Nanobody variants against a Lachnospiraceae LAGLIDADG homing endonuclease

Target, a LAGLIDADG homing endonuclease from Lachnospiraceae: MESKKTSFWITYRDSESYPTASDAYGKWVCTFSDRSRIARICQDAVAEHIVPESKYTDADAGQCCFYLNGTDLASQERILGYLILNGVIPETVYGRLDNIPFELEQRTGGASPVPFCLDHFINLYTGEFII

Starting nanobody, numbered sequentially along the chain: QVQLQESGGGLVQAGGSLRLSCAASGSISSFIMLTWYRQAPGKQREWVATMIRNGVAFYASSVEGRFTLSRDNAKNTVYLQMNSLKPEDTAVYYCNLQIRRENYWGQGTQVTVSS

Computed backbone of the complex, before any changes:
């Protein structure tokens, strides 16, 4: 049994196309409450080459993360379309999509920078791409 | 079809400043992301900075605090103000405009920083 100080995550990585380090590398962060469902979604996102990396909290509920180069618009469209299709993005009590954040990798030990959120790309009420 | 033209490059001594321009042949108010990249001889292209539609900008760690993006929608132009230049900033700088499912690139402008 492995015991890790940071091993509260189950992580999937594309070993052949995993990108090299980049300051623009970041993640979409969502919550989940169905572990078996989110496990399949995270695995499939990597296996189908939608993102190079995904992870979820090793628990019945928690966070899930989908990693990509933040400046690659085609990749953003693919992952967001995938998340919407699979119903990963929770809705607010008002029936719109949560404005989930895109977080860059932490650089200074403080809060991760959030250059943009879902509403930069998606109409939160319709689920359609803006433009 | 949008065409992009970079300008403002040149030779400058270390510690100096340059302002690069990326002029578009059409409106830039509809871009999703506008990005500067750079490429030095024999190296891979490196991300420098990105501006999103609402004007928020973010930067590579190597340039943060020294480089600043801005835009002038009336002139369809984005600027990269480069201060405290270092020899390591020597590269051809490329402007990239992303609209949904479309990528436009300029031809590049040379920046040379002498020590």
């Amino acid at each position: 049994m492995e015991s890790k100080k940071t091993s509260f995550w189950i992580t999937y990585r594309d070993s052949e196309s995993y990108p090299t380090a980049s300051d623009a590398y970041g993640k979409w962060v969502c919550t989940f409450s169905d572990r078996s469902r989110i496990a399949r979604i995270c695995q499939d996102a990597v296996a189908e080459h939608i993102v190079p990396e995904s992870k979820y909290t090793d628990a019945d509920a928690g966070q899930c993360c989908f990693y990509l180069n933040g400046t690659d618009l085609a990749s953003q469209e693919r992952i967001l379309g995938y998340l919407i299709l699979n119903g990963v993005i929770p809705e607010t009590v008002y029936g719109r999509l949560d404005n989930i954040p895109f977080e860059l990798e932490q650089r200074t030990g403080g809060a991760s920078p959030v250059p943009f959120c879902l509403d930069h790309f998606i109409n939160l009420y319709t689920g359609e791409f803006i433009i | 079809q949008v065409q992009l033209q970079e300008s403002g490059g040149g030779l400058v001594q270390a510690g100096g400043s340059l302002r690069l321009s990326c002029a578009a042949s059409g409106s830039i108010s509809s871009f999703i992301m506008l990005t500067w990249y750079r490429q030095a001889p024999g190296k891979q292209r490196e991300w420098v900075a990105t501006m999103i539609r609402n004007g928020v900008a973010f930067y590579a760690s190597s340039v943060e605090g020294r480089f600043t993006l801005s835009r002038d929608n009336a002139k369809n132009t984005v600027y990269l103000q480069m201060n405290s230049l270092k020899p390591e900033d020597t590269a051809v700088y490329y402007c990239n405009l992303q609209i949904r499912r479309e990528n436009y690139w300029g031809q590049g402008t040379q920046v040379t920083v002498s020590s």

None of these binders has been made or assayed; all structures and binding effects are predictions.

1. What happens on mutating the binder's isoleucine 32 to leucine and tyrosine 59 to phenylalanine? Result: The variant ranks lower, so the starting sequence remains the working design. In CDR1, Leu32 adds target Ile131 to its contacts but loses the backbone hydrogen bond to target His120. Phe59 preserves a backbone bond to target Arg107, while binder Arg100 loses its salt bridge to target Glu77.

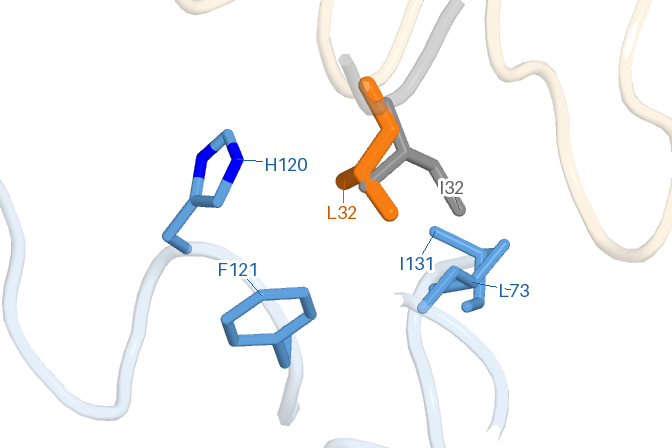
Isoleucine 32 to leucine, with the old side chain gray, the new one orange, and target Leu73, His120, Phe121 and Ile131 blue. These views use one predicted model apiece and draw its polar contacts as dashes; some don't hold up in repeat predictions, and the text doesn't count them.

2. What is the effect of changing isoleucine 32 to alanine and isoleucine 99 to serine? Result: The predicted effect is positive, and both mutations enter the working design. Ala32 rests against target Leu73 and Ile131, giving up His120 and Phe121. Position 99 in CDR3 only grazes Leu73 either way. The contacts do not clearly explain the gain.

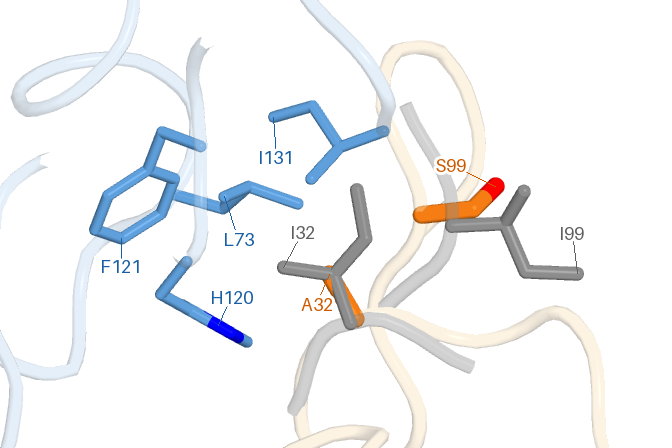
Isoleucine 32 to alanine and isoleucine 99 to serine, beside target Leu73, His120, Phe121 and Ile131.

3. How does the design respond to phenylalanine 58 to histidine with arginine 100 to threonine? Result: It ranks far lower, and neither mutation is kept. The variant cannot be placed reliably on the target. In CDR2, Phe58 had covered target Thr71, Pro115 and Phe116, a largely nonpolar patch that may suit histidine poorly. Threonine also cannot reproduce Arg100's salt bridge to target Glu77.

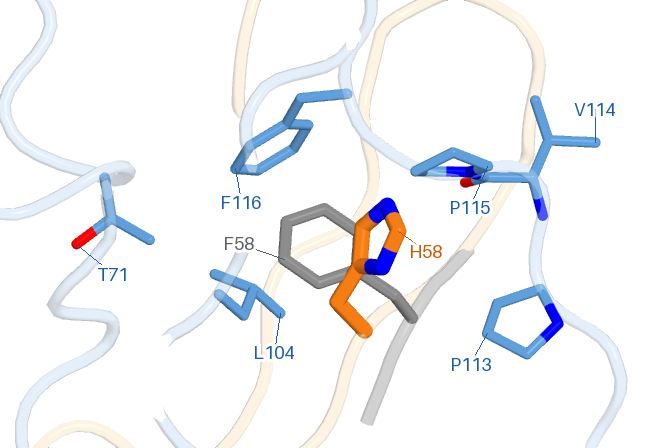
Phenylalanine 58 to histidine, near target Thr71, Leu104, Pro115 and Phe116.

4. What follows from mutating isoleucine 52 to threonine and arginine 53 to glutamine? Result: This CDR2 pair is expected to reduce affinity sharply and is dropped. Thr52 retains target His120 but loses Phe116, and Gln53 only brushes target Ile131, where arginine had packed. Shorter side chains probably leave these hydrophobic residues less covered.

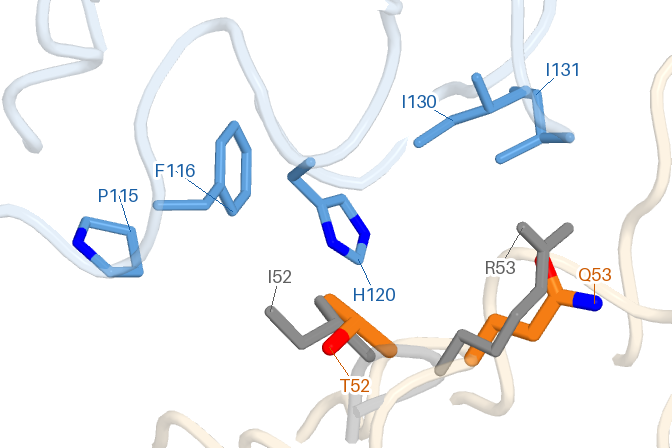
Isoleucine 52 to threonine and arginine 53 to glutamine, with target Phe116, His120 and Ile131.

5. What does arginine 100 to histidine do alone? Result: It is expected to enhance affinity and joins the working design. Arginine's salt bridge to target Glu77 and its packing against Phe129 and Ile131 give way to a hydrogen bond with Glu77. A compact, less flexible partner for this carboxylate may cost less to hold in place.

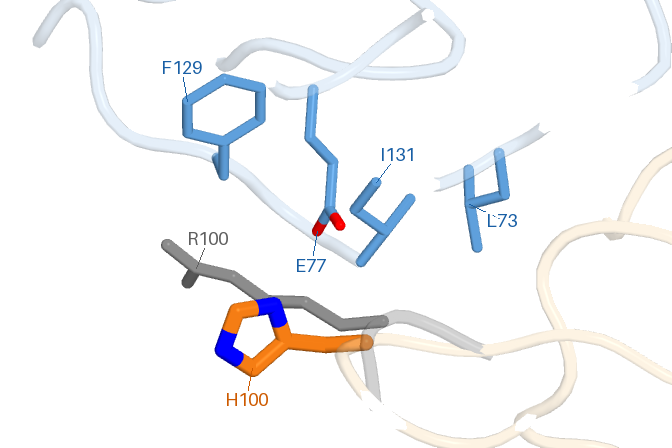
Arginine 100 to histidine, with target Leu73, Glu77, Phe129 and Ile131.

6. How do isoleucine 52 to lysine and phenylalanine 58 to tyrosine fare together? Result: The predicted effect is strongly negative, so the working design stands. No dependable binding geometry emerges. Both original side chains lie against target Phe116, and burying a charge or a hydroxyl there could be costly.

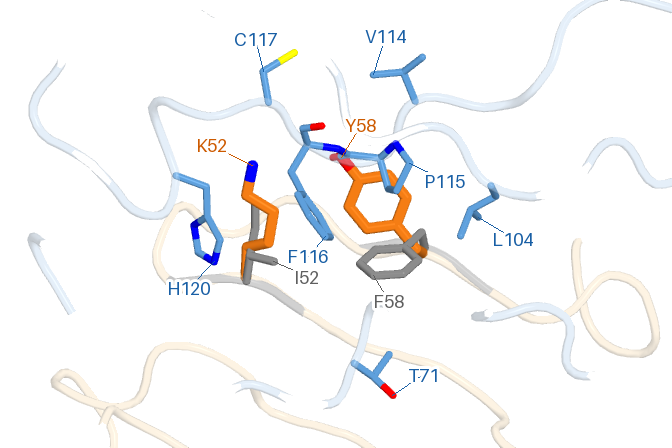
Isoleucine 52 to lysine and phenylalanine 58 to tyrosine, overlaid on the earlier pose near target Pro115, Phe116 and His120.

7. What comes of changing only phenylalanine 58 to isoleucine? Result: The variant ranks lower and is set aside. Ile58 keeps target Phe116 but no longer reaches Thr71, Leu104 or Pro115, suggesting that a branched chain cannot span what the ring does. Binder Thr50 gains contact with Phe116, while Ala32 loses a backbone bond to target His120 that had reappeared in the working design.

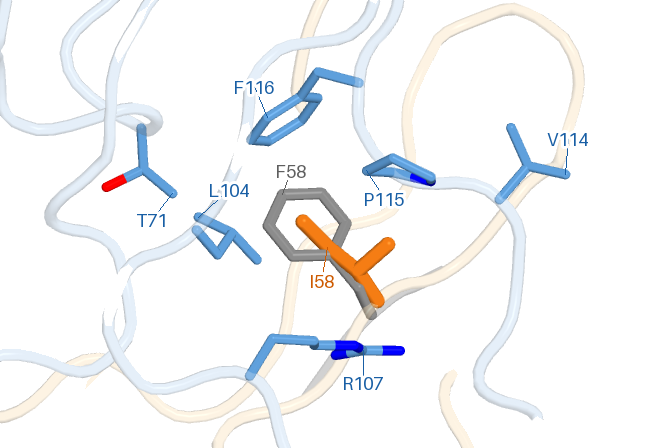
Phenylalanine 58 to isoleucine, among target Thr71, Leu104, Pro115 and Phe116.

8. What happens with isoleucine 52 to leucine and asparagine 54 to serine? Result: This variant ranks higher and becomes the working design. Leu52 holds target Phe116 and His120 and adds Phe121. Ser54 hydrogen-bonds to His120, whereas asparagine had no lasting contact. Binder Val56 also settles against His120, although Ala32 loses its backbone bond there. Either mutation, or both, could supply the gain.

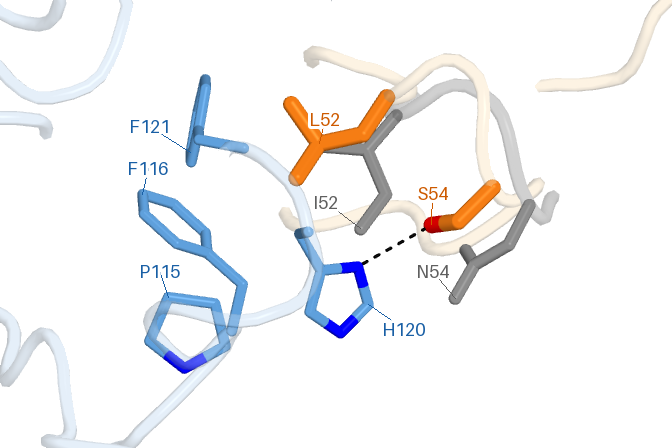
Isoleucine 52 to leucine and asparagine 54 to serine, with target Phe116, His120 and Phe121.

9. What is predicted for alanine 32 to leucine with valine 56 to arginine? Result: The pair is expected to reduce affinity greatly and is discarded. Leu32 recovers the backbone bond to target His120 but loses Ile131. Arg56 gives up valine's packing on His120 and merely skims target Pro115. Binder Leu52 also loses target Phe121, so the larger residues may shift the fit.

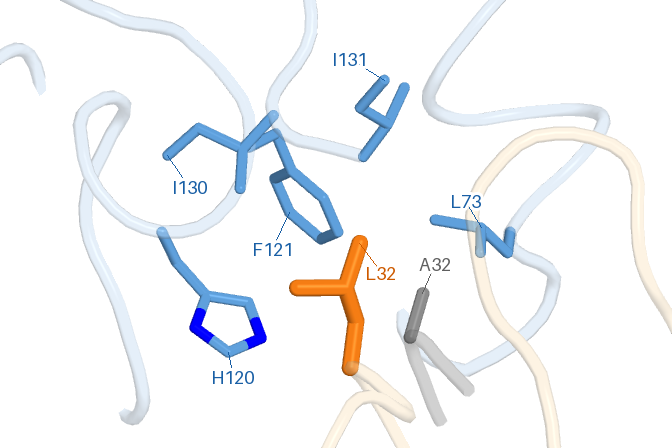
Alanine 32 to leucine, near target Leu73, His120, Phe121 and Ile131.

10. How about alanine 32 to valine with serine 99 to threonine? Result: The predicted effect is negative, and neither is retained. Val32 trades target Ile131 for Phe121, while Thr99, like serine, hardly meets target Leu73. Binder His100 gains contacts, but Thr50, Leu52 and Arg53 lose packing, which may outweigh that gain.

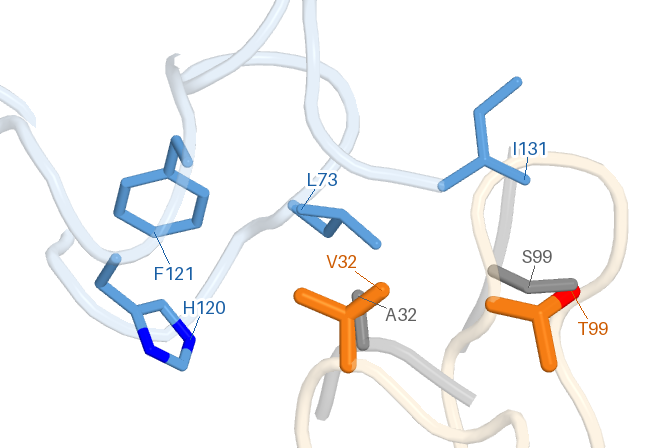
Alanine 32 to valine and serine 99 to threonine, with target Leu73, Phe121 and Ile131.

11. What follows from serine 30 to glycine and methionine 33 to phenylalanine? Result: The variant ranks lower, leaving the working design unchanged. Position 30 has no stable contact in either form. Phe33 keeps methionine's target partners Thr71, Leu73 and Phe121 and adds Gly70 and Gln76. However, binder Leu52 loses Phe121 and Ser54 loses its bond to target His120, perhaps because the rigid ring displaces CDR2.

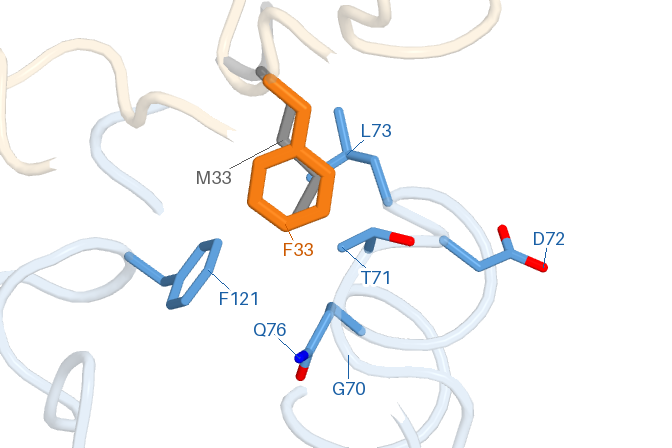
Methionine 33 to phenylalanine, among target Gly70, Thr71, Leu73, Gln76 and Phe121.

12. What is the effect of threonine 50 to phenylalanine with phenylalanine 58 to valine? Result: The combination ranks far lower and is dropped. Its placement is uncertain, so the new contacts are unknown. Both original residues touch target Thr71; a ring at 50 might crowd it, while valine at 58 probably covers less of the adjoining patch.

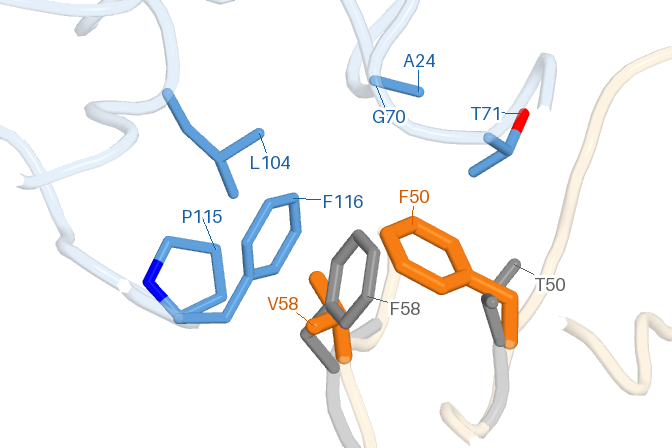
Threonine 50 to phenylalanine and phenylalanine 58 to valine, overlaid on the earlier pose near target Thr71, Pro115 and Phe116.

13. How does the design respond to valine 56 to alanine and serine 99 to asparagine? Result: The predicted effect is strongly negative, and neither carries forward. Ala56 only grazes target His120, which valine had pressed against, and Asn99 stays at the fringe of target Leu73. Lost packing at 56 is a plausible cause, though a small change for so large a drop.

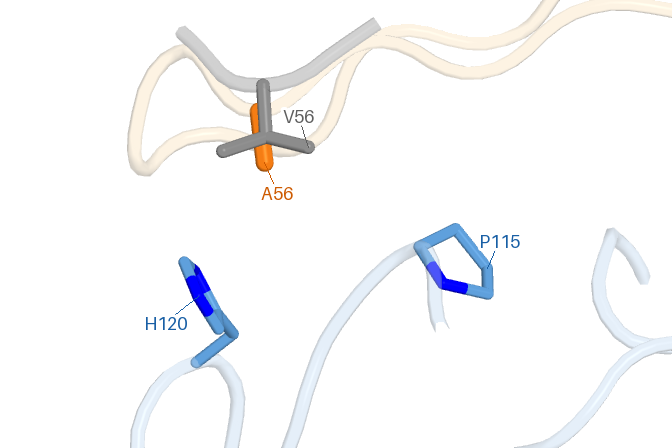
Valine 56 to alanine, beside target Pro115 and His120.

14. What does phenylalanine 58 to isoleucine do now that the binder carries Leu52 and Ser54? Result: It is expected to reduce affinity greatly and is again discarded. Ile58 loses target Pro115 and scarcely reaches Thr71 or Phe116. Binder Leu52 and Val56 also lose target Phe121 and His120, respectively, suggesting that the ring helps seat the rest of CDR2.

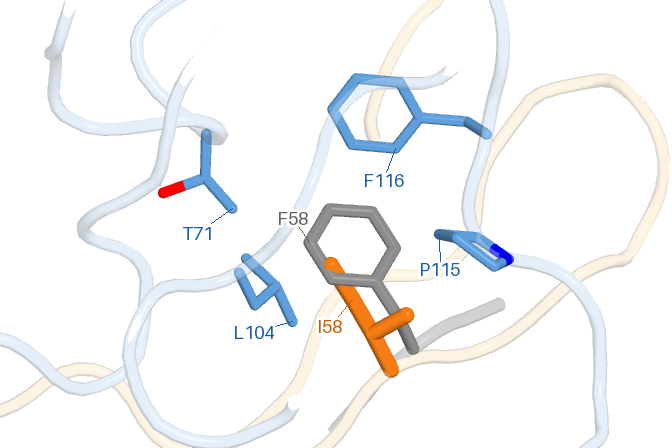
Phenylalanine 58 to isoleucine, with target Thr71, Leu104, Pro115 and Phe116.

15. What comes of threonine 50 to asparagine with phenylalanine 58 to glutamine? Result: The variant ranks far lower and is not adopted. Modelling yields no trustworthy arrangement. Polar amides are probably poor substitutes for Thr50 against target Thr71 and for Phe58 across Thr71, Pro115 and Phe116.

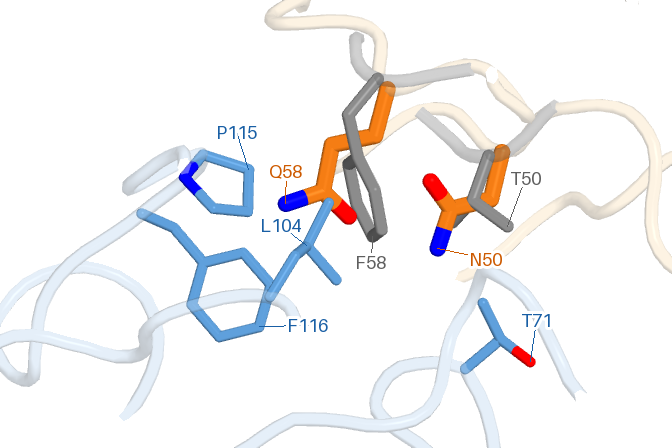
Threonine 50 to asparagine and phenylalanine 58 to glutamine, overlaid on the earlier pose near target Thr71, Pro115 and Phe116.

16. How do methionine 33 to isoleucine and glutamine 98 to phenylalanine fare? Result: Their predicted effect is strongly negative, so the working design stands. The complex cannot be modelled with confidence. Gln98 in CDR3 had hydrogen-bonded to the backbone of target Thr71 and Leu73, which a phenyl ring cannot do. Branched isoleucine may also fit poorly where methionine meets those residues and target Phe121.

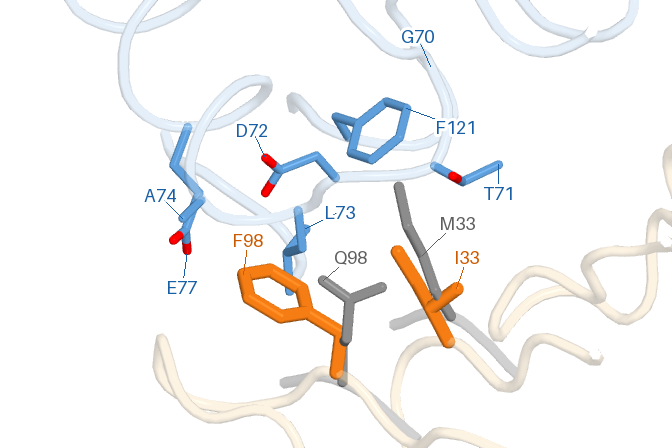
Methionine 33 to isoleucine and glutamine 98 to phenylalanine, overlaid on the earlier pose near target Thr71, Leu73 and Phe121.

17. What happens with leucine 52 to tyrosine and phenylalanine 58 to isoleucine? Result: This variant ranks far lower and is set aside. Tyr52 gains target Pro115 and a hydrogen bond to the Gly70 backbone but loses Phe121. Ile58 touches target Leu104 and Pro115, leaving Thr71 and Phe116. A ring at 52 apparently does not replace the one at 58.

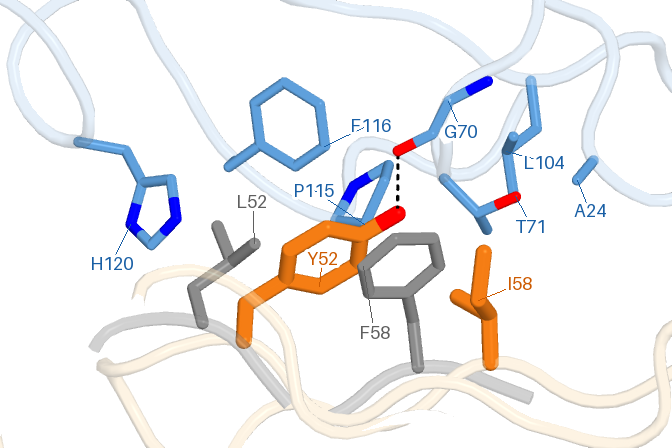
Leucine 52 to tyrosine and phenylalanine 58 to isoleucine, with target Gly70, Leu104, Pro115, Phe116 and His120.

18. What does methionine 33 to glutamine do alone? Result: It is expected to reduce affinity sharply and is not kept. Gln33 still touches target Thr71 and hydrogen-bonds to its backbone, but loses Leu73 and Phe121. Binder Tyr37 also loses its bond to Thr71. The new polar bond seems a poor exchange for hydrophobic packing.

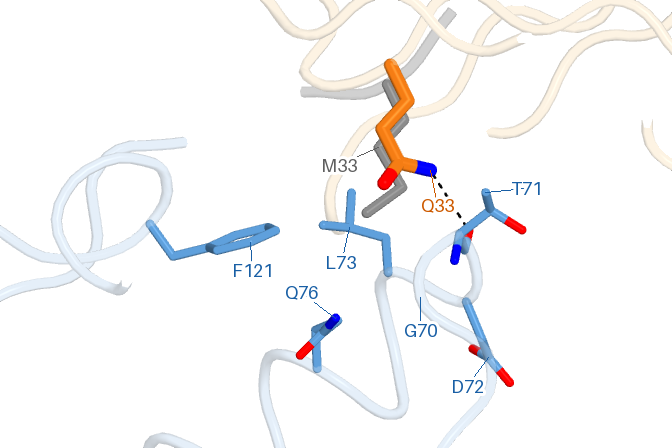
Methionine 33 to glutamine, among target Thr71, Leu73 and Phe121.

The best design overall is variant 8, which carries Ala32, Leu52, Ser54, Ser99 and His100. It ranks far higher than the start, and its interface is predicted with confidence.

Final sequence: QVQLQESGGGLVQAGGSLRLSCAASGSISSFAMLTWYRQAPGKQREWVATMLRSGVAFYASSVEGRFTLSRDNAKNTVYLQMNSLKPEDTAVYYCNLQSHRENYWGQGTQVTVSS

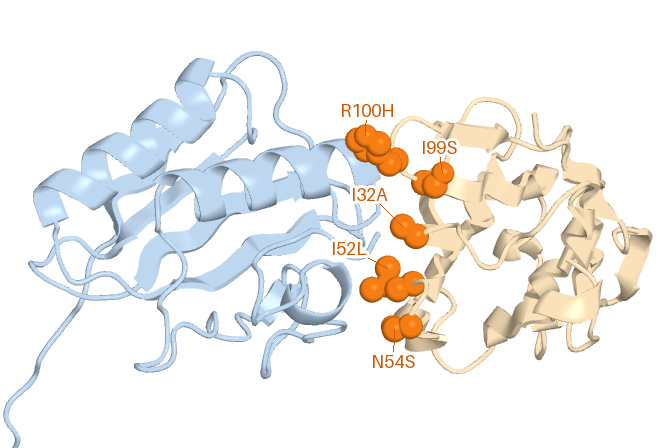
The final complex, with the target pale blue, the binder pale orange and side chains that differ from the start as orange spheres.

Against this target, the predictions favor well-fitted hydrophobic side chains: binder Phe58 across target Thr71, Pro115 and Phe116, and flexible Met33 against target Thr71, Leu73 and Phe121. Single mutations support both. Paired mutations suggest, less firmly, a small alanine at 32, leucine at 52 against target Phe116 and Phe121, and valine at 56 against target His120.

Around this core, the favored design places hydrogen bonds from binder His100 to target Glu77, Ser54 to target His120, and Gln98 to the target backbone at Thr71 and Leu73. Only His100's benefit is isolated. Binder framework residues Trp47, Ala60 and Ser61 meet target Asp23, but are never varied.

The predictions disfavor replacing Phe58, putting polar or charged side chains at 33, 52 or 56, and enlarging 32 or 50, although much of that evidence comes from pairs. Extra contacts at one position appear to offer little when they cost CDR2 its packing.